How do you grip a protein surface where greasy and charged side chains sit side by side? On this mostly helical face of the ADP-ribose glycohydrolase OARD1, isoleucines, a leucine and a tyrosine lie among glutamates, glutamines, lysines and an arginine. A binder has to cover the hydrophobic patches without stranding the polar groups away from water.

Our binder is a nanobody, and each mutant is compared with the parent sequence, meaning the best design so far. All structures and binding outcomes here are computed predictions, with nothing measured at the bench.

Target: MSGLTYREINGDLFKCQRDYSMCHCVAADLRMGRGIAVKFRNKFGQLLNLQRQNVQPGGVAVLQDQQRFIYYLITKKSSWGKPTYELLQSSLIAMRKHMISHQVPKLAMPRIGCGLDGLNWPKVKEIICQVFQADSVELVVYNYVAMK

Starting nanobody: QVQLVESGGALVQPGGSLRLSCAASGFTFRILIMRWYRQAPGKEREWVAAILTLIGSTTYEDSVKGRFTISRDDARNTVYLQMNSLKPEDTAVYYCAAITPNTINPSPDNPLGAHWGQGTQVTVSS

Co-folded model of the target and the binder:
């Protein structure tokens, strides 16, 4: 029996309740110049902090936003590249480790790895649920396109 | 206890083929990613290929694309690396690695806390 609570909703990710940590995918170069990453860069800043963490593809960089965390899944080397399912799954494993260690109960995310990154959402969803299947956490996926 | 056992390493001529196996046993957590690495004498260990156990997706290092194929046999709990068109620069000890939900650093570059086999030697020489 899984402890994971998973749901998808229509809405603006950036209006999620403040007891939700957040995540999104970025390249190791941390340019965050396109897509939803622009909003994360503009809202949370702290580029020097992220750079100093020196996270390689397959890992996660973390900012603390008051009492929650903002996770930057490093899924590719360059902004001009594409992620792989392997790097995405590796980054999710790294994020899970941080969440468990810090007792993070709630996470909000977009459809990570999709859109401009080109991964197939049904496959990404399977990976997310597999990584977190035994954890007592709530994951909420925000459908940005469907908010209209 | 968790064990990964590589086999199939051999001496082959340039242009030849070889199939490596990695048999997994004794694990208590689901293996999420299986990877092959190699280490040539005097060089750092480098990532070669990966397969995701759930969706079967594969990825390859650029120098082996089109020549190497990673695959998995769920019934035998075994991962394979089919190596074709072998070159002298493919000479190395080949290791398999398993990534689980508890792997400390799952990044391909330095997977801290991954489970490793003992390696199998591949030598490509005339």
């Amino acid at each position: 029996m899984s402890g994971l609570t998973y749901r998808e909703i229509n809405g603006d990710l950036f209006k999620c309740q403040r007891d939700y940590s957040m995540c999104h995918c970025v390249a190791a170069d941390l340019r965050m110049g396109r897509g939803i990453a622009v909003k994360f860069r503009n809202k949370f800043g702290q580029l020097l902090n992220l750079q100093r963490q020196n996270v390689q593809p397959g890992g996660v960089a973390v900012l603390q936003d008051q009492q929650r965390f903002i996770y930057y899944l490093i899924t590719k080397k360059s902004s001009w590249g594409k992620p792989t399912y392997e790097l995405l799954q590796s980054s999710l494993i790294a994020m899970r480790k941080h969440m468990i260690s810090h007792q993070v109960p709630k996470l909000a995310m977009p459809r990570i790895g999709c859109g401009l990154d080109g991964l197939n959402w049904p496959k990404v969803k399977e990976i997310i649920c597999q990584v977190f299947q035994a954890d007592s956490v709530e994951l909420v996926v925000y459908n940005y396109v469907a908010m209209k | 206890q968790v064990q990964l056992v590589e086999s199939g390493g051999a001496l082959v001529q340039p242009g030849g083929s070889l199939r490596l196996s990695c048999a997994a046993s004794g694990f208590t957590f689901r293996i999420l990613i299986m990877r092959w690495y190699r280490q040539a004498p005097g060089k750092e260990r480098e990532w070669v290929a990966a397969i995701l156990t759930l969706i079967g997706s594969t990825t390859y290092e650029d120098s082996v694309k089109g020549r190497f194929t990673i695959s998995r046999d769920d019934a035998r709990n075994t991962v394979y690396l089919q190596m074709n068109s072998l070159k002298p620069e493919d000479t190395a000890v080949y290791y398999c690695a398993a990534i689980t939900p508890n792997t400390i650093n799952p990044s391909p570059d330095n997977p801290l806390g991954a489970h490793w086999g003992q390696g199998t030697q591949v030598t490509v020489s005339s």

Numbering runs sequentially along each chain, without an antibody scheme. Mutations are always in the binder, whose binding loops are CDR1, CDR2 and CDR3.

## Mutant 1

Q: Binder I33 rests on target E86 and Q89, L54 on target E126 and Q130, and I55 on target Y85, K123 and I127. Binder I104 has no steady partner. Does I33V+L54F+I55Y+I104W bind less or more avidly?

A: Far less avidly, by prediction, and no reliable pose emerges. The new aromatic rings may crowd the interface, but no single mutation can be blamed.

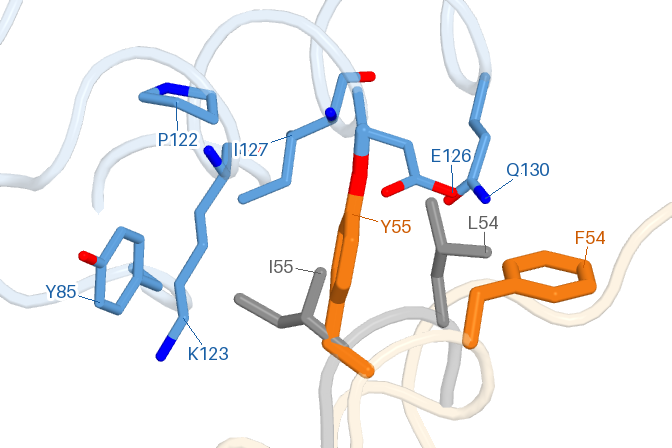
I55Y and L54F near target Y85, K123, E126, I127 and Q130, with old side chains gray, new ones orange and target residues blue. Throughout, dashed lines are the polar contacts of just the one model drawn; only those that persist from model to model count as bonds in the text.

## Mutant 2

Q: In CDR3, S107 hydrogen bonds to the backbone of target P57 and lies against G58. Is S107N likely to make the binder stickier?

A: No, likely less sticky. Its placement becomes uncertain, perhaps because asparagine is too large to sit so close to the target's backbone.

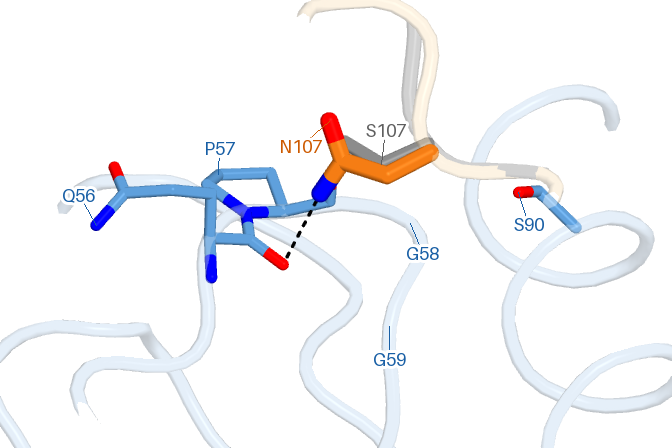
S107N beside target P57 and G58.

## Mutant 3

Q: Binder S107 meets target P57 and G58, while its neighbour P108 leans on target L87. After S107G+P108L, how well does the nanobody bind?

A: Probably less well than before. Leucine still reaches target L87, but glycine only grazes P57 and G58. Losing a hydrogen bond and a rigid proline together may loosen the loop.

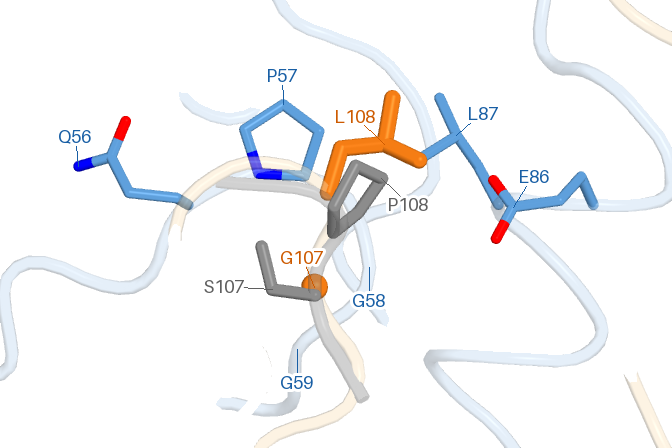
P108L and S107G near target P57, G58 and L87.

## Mutant 4

Q: Binder R30 brushes target Q130, L32 covers target I93 and Q130, L52 nestles among target Y85, E86, Q89 and I127, and S107 bonds to target P57. Does R30K+L32M+L52P+S107H strengthen or weaken the complex?

A: It is predicted to weaken it greatly, leaving no dependable pose. Proline could distort CDR2 while removing a well-packed leucine, though the other mutations may contribute.

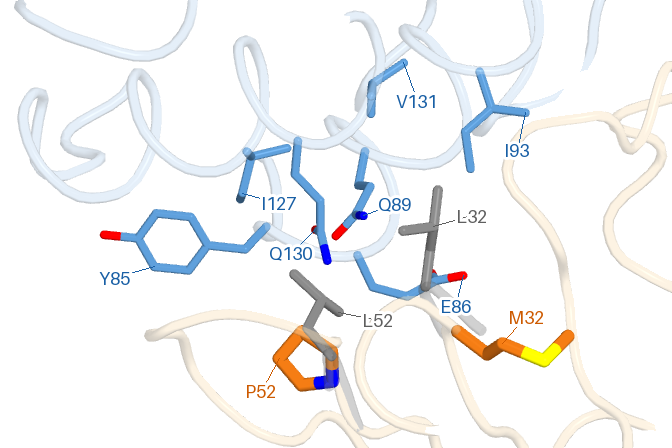
L52P and L32M, overlaid on the parent's pose, near target Y85, E86, Q89, I93 and Q130.

## Mutant 5

Q: Binder N102 only skims target R96, and S107 bonds to target P57. Would you expect N102D+S107G to destabilise the complex?

A: No, the complex is likely stabilised. D102 forms a salt bridge with target R96, while G107 lightly touches target P57, G58 and S90. The charge pair plausibly outweighs the lost hydrogen bond, although neither mutation is tested alone. Both enter the parent sequence.

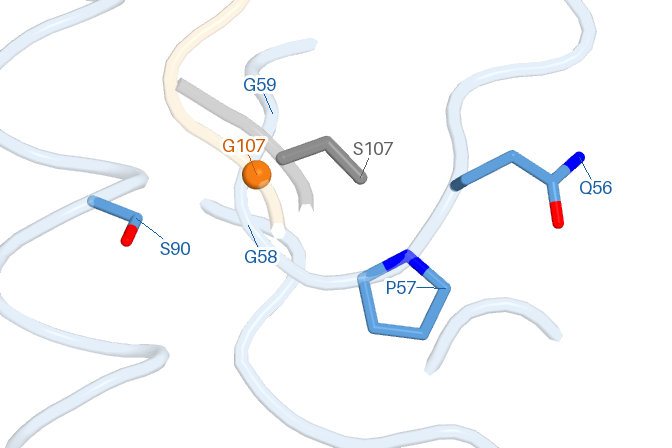
S107G beside target P57, G58 and S90.

## Mutant 6

Q: Binder S57 sits against target Y85, T100 grazes target I93, and P108 meets target L87. Binder P106 lies on target S90, I93 and A94, with a backbone hydrogen bond to S90. Does S57F+T100Y+P106N+P108Y lose or gain affinity?

A: It loses a great deal of predicted affinity and docks differently. F57 now meets target I93, R96 and V131, Y100 makes a backbone bond to target K123, and N106 and Y108 land on target N120 and P122. The prolines may have helped shape CDR3 for the original site.

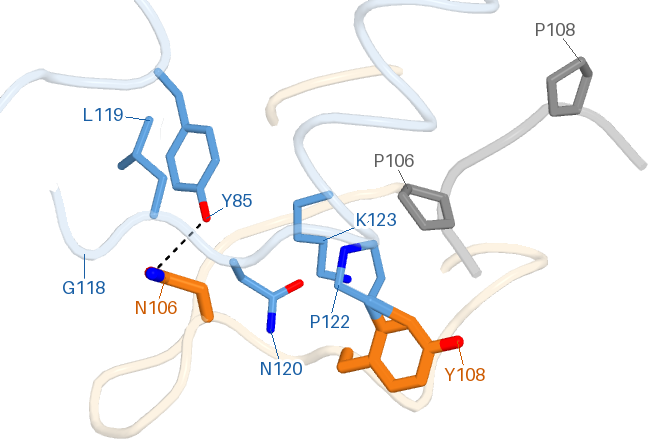
P106N and P108Y near target N120 and P122, with the old binder overlaid on the new pose.

## Mutant 7

Q: Binder P106 sits on target S90, I93 and A94, and D109 just reaches target Q56. Does P106Y+D109T bind less or more avidly than the parent sequence?

A: Far less avidly, the prediction suggests, with no clear placement. Tyrosine may not fit where compact proline lies against the helix, though D109T could also matter.

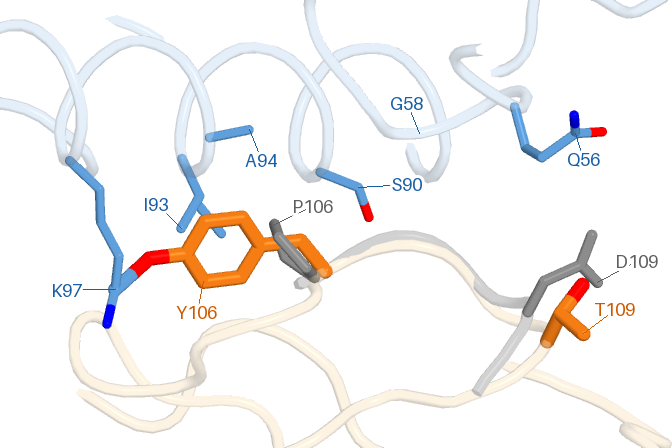
P106Y and D109T near target Q56, S90, I93 and A94.

## Mutant 8

Q: Binder I99 brushes target I93, and D102 pairs with target R96. Is I99V+D102R likely to make the binder stickier?

A: No, likely much less sticky, and the pose is unresolved. A reasonable suspect is the charge reversal, which would put arginine near target R96 and K97, both positive.

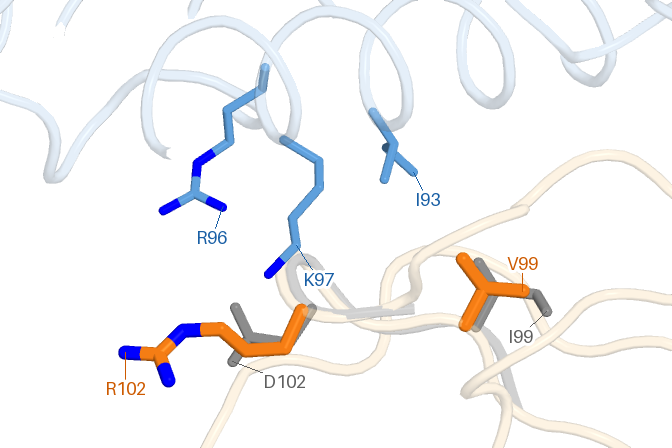
D102R and I99V near target I93, R96 and K97.

## Mutant 9

Q: Binder S57 rests against target Y85, while D109 hardly contacts target Q56. After S57F+D109P, how well does the nanobody bind?

A: Probably far less well, with no trustworthy pose. Phenylalanine might crowd target Y85, or proline might bend CDR3 unfavorably.

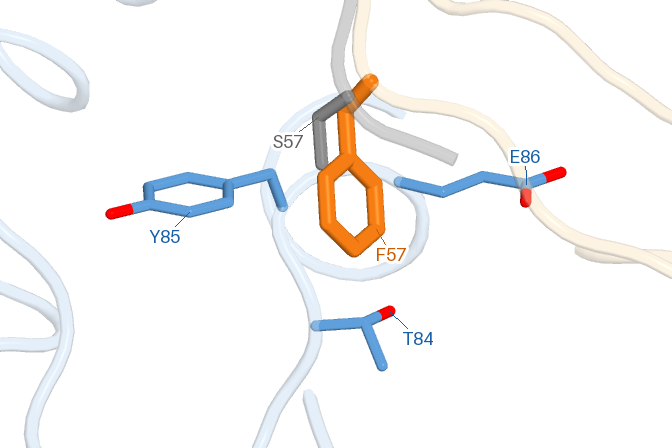
S57F beside target T84, Y85 and E86.

## Mutant 10

Q: In CDR1, I33 presses against target E86, Q89 and S90. Does I33S strengthen or weaken the complex?

A: It strengthens the modelled complex and joins the parent sequence. S33 itself only grazes target Q89. However, binder L32 gains a backbone hydrogen bond to that glutamine, R30 bonds to the backbone of target Q130, and L52 settles against target I127. A small polar side chain probably suits this polar patch and lets its neighbours approach.

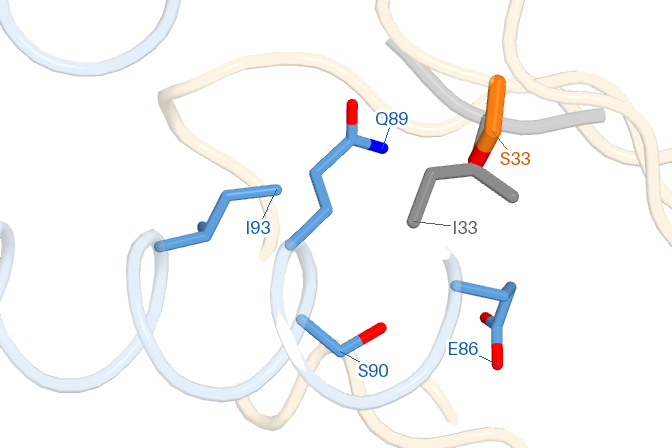
I33S facing target E86, Q89 and S90.

## Mutant 11

Q: Binder R30 contacts target Q130 and Q133, and L52 sits among target Y85, E86, Q89 and I127. Binder D102 pairs with target R96, and T103 skims target I93 and K97. Would you expect R30S+L52D+D102T+T103V to destabilise the complex?

A: Yes, it is likely destabilised severely, and no convincing pose remains. Burying aspartate beside target E86 could be costly, as could giving up the salt bridge.

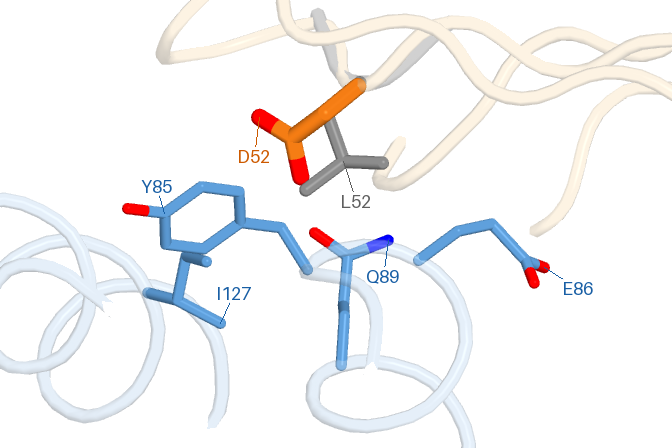
L52D, overlaid on the parent's pose, among target Y85, E86, Q89 and I127.

## Mutant 12

Q: Binder R35 forms a salt bridge with target E86 and a hydrogen bond with target S90. Does R35Y lose or gain affinity?

A: Predicted affinity falls sharply, and the binder cannot be placed reliably. This single mutation points to the value of arginine here, presumably because tyrosine cannot balance the charge of a glutamate that the binder covers.

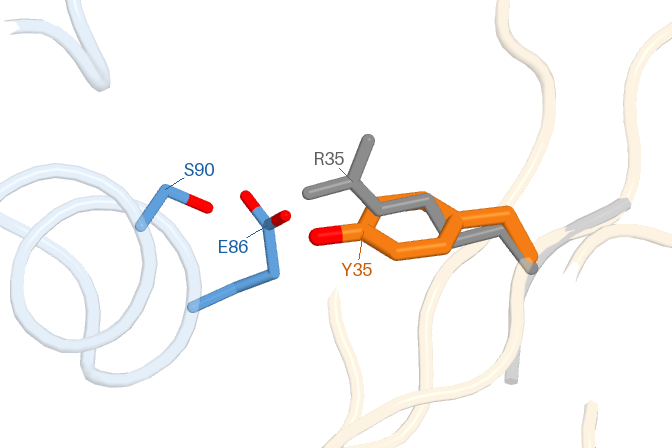
R35Y, overlaid on the parent's pose, beside target E86 and S90.

## Mutant 13

Q: Binder A50 also lies against target E86. Does A50K bind less or more avidly?

A: It is expected to bind far less avidly, with no settled pose. Lysine complements glutamate in charge, but there is probably too little room, and binder R35 already serves that partner.

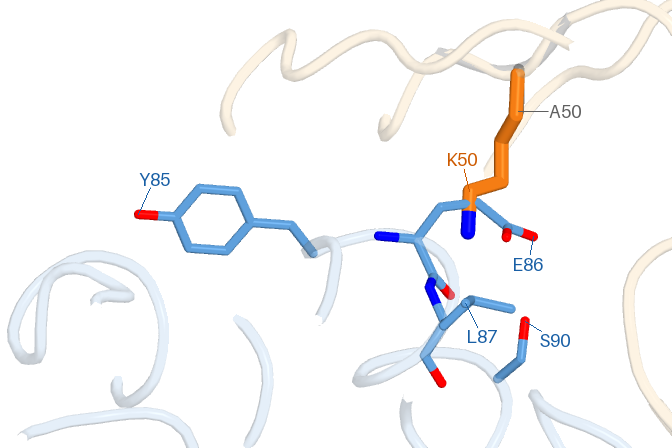
A50K, overlaid on the parent's pose, near target Y85, E86, L87 and S90.

## Mutant 14

Q: Binder F29 has no steady target contact, L54 covers target E126 and Q130, P101 makes a backbone bond to target R96, and P108 touches target L87. Is F29L+L54A+P101N+P108L likely to make the binder stickier?

A: Yes, likely stickier, and all four pass into the parent sequence. N101 lies against target R96, uses its backbone to bond to target K97, and bonds to the backbone of target V131. A54 keeps target Q130, L108 keeps target L87, and L29 stays unengaged.

Binder I55 picks up target E126, while the binder loses its D102 salt bridge, its R30 hydrogen bond and the P106 contact with target A94. The bonds around N101 may repay those losses, though its effect is not isolated.

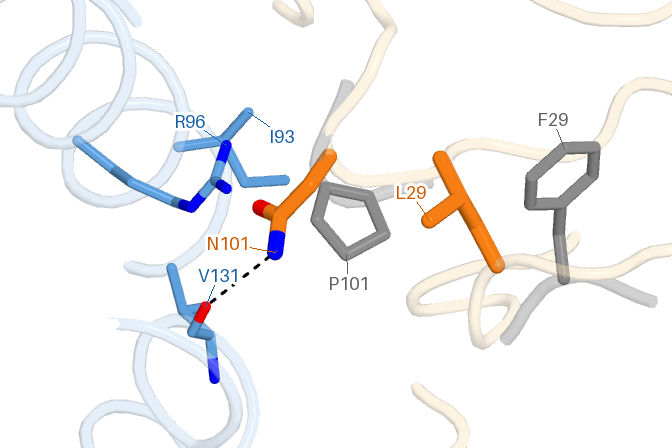
P101N and F29L, shown with target I93, R96 and V131.

## Mutant 15

Q: Binder S33 now hydrogen bonds to target E86, and T103 brushes target I93 and K97. After S33R+T103S, how well does the nanobody bind?

A: Probably less well than before. R33 bonds to target Q89, S90 and the E86 backbone, while S103 stays peripheral. Despite some new packing elsewhere, binder R35 loses its links to target E86 and S90, and A50 loses target E86. The new arginine seems to displace a better-placed one.

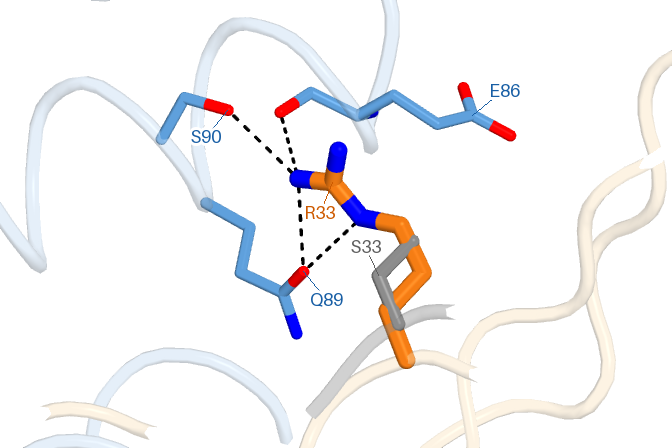
S33R facing target E86, Q89 and S90.

## Mutant 16

Q: Binder L29 lacks a steady partner, S33 bonds to target E86, N101 engages target R96, K97 and V131, and I104 grazes target K97. Does L29S+S33T+N101P+I104P strengthen or weaken the complex?

A: It weakens the computed complex substantially. T33 bonds to target Q89, but binder L32 loses its backbone bond there. P101 holds only target R96. The lost bonds may explain the drop, which comes even though binder D102 regains its salt bridge.

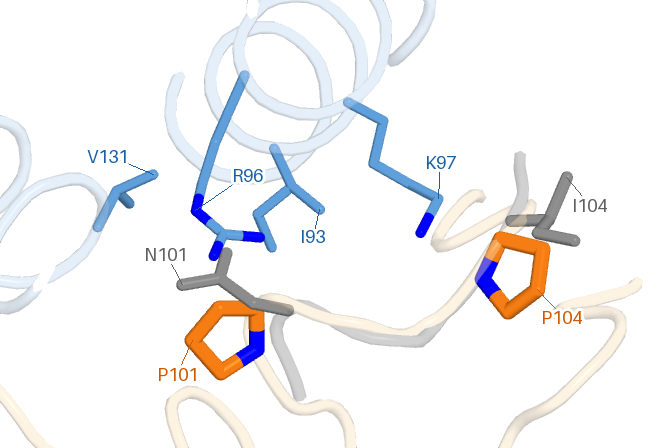
N101P and I104P near target R96, K97 and V131.

## Mutant 17

Q: Binder S33 bonds to target E86, A54 touches target Q130, N101 engages target R96, K97 and V131, and I104 skims target K97. Would you expect S33I+A54L+N101P+I104P to destabilise the complex?

A: Yes, likely by a wide margin. I33, L54 and P101 recover their starting contacts, and P104 has no steady partner. The bonds to target K97 and V131 vanish again, as does the one from binder L32 to target Q89, suggesting that these interactions matter.

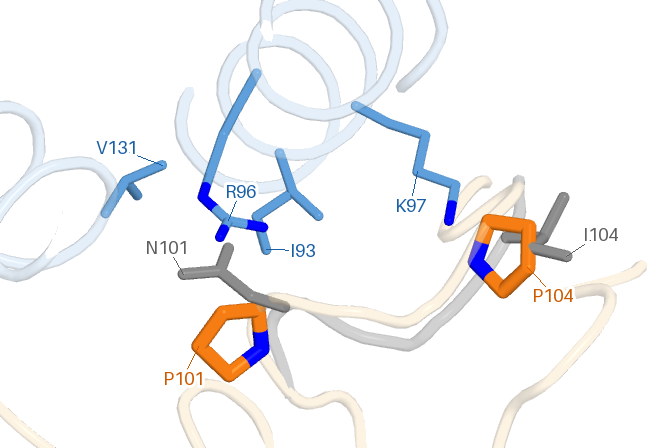
N101P and I104P beside target I93, R96, K97 and V131.

## Mutant 18

Q: Binder A50 rests on target E86, and N101 links to target R96, K97 and V131. Does A50N+N101E lose or gain affinity?

A: It loses predicted affinity heavily. N50 still touches target E86, but binder S33 and R35 lose their hydrogen bonds to target E86 and S90, respectively. E101 contacts target R96 without forming a salt bridge. Binder R30 gains bonds to the target's backbone but approaches the like-charged R96. Crowding at position 50 and rearrangement around 101 may both contribute.

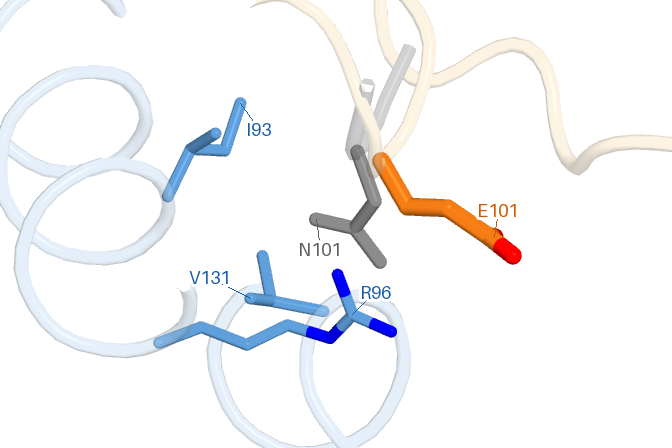
N101E near target I93, R96 and V131.

## What this target wants

The best design carries F29L+I33S+L54A+P101N+N102D+S107G+P108L. It is predicted to bind far better than the start, with a confidently modelled interface.

Final nanobody: QVQLVESGGALVQPGGSLRLSCAASGFTLRILSMRWYRQAPGKEREWVAAILTAIGSTTYEDSVKGRFTISRDDARNTVYLQMNSLKPEDTAVYYCAAITNDTINPGLDNPLGAHWGQGTQVTVSS

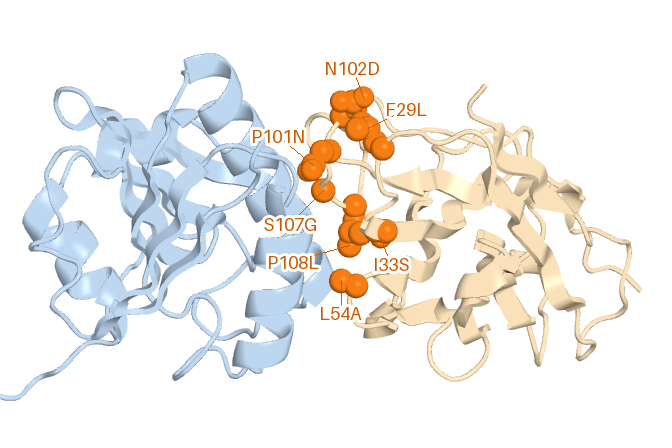
The final complex, with the target pale blue, the binder pale orange and side chains that differ from the start as orange spheres.

Around target E86, Q89 and S90, the predictions favor arginine at binder position 35, accompanied by a small polar serine at 33 and a tiny alanine at 50. Single mutations support all three choices.

The remaining preferences rest mostly on combined mutations and are less certain. Binder L32, L52 and I55 provide hydrophobic cover for target I93, Y85 and I127, while compact P106 fits against the helix at target S90. Near target R96, K97 and V131, the predictions favor hydrogen bonding from binder N101 and D102, and the best design manages without a salt bridge there.

They disfavor bulk at binder positions 50, 57, 106 and 107, proline or negative charge at 52, and positive charge at 102. Extra contacts also appear to be a poor trade when they pull binder R35 away from target E86.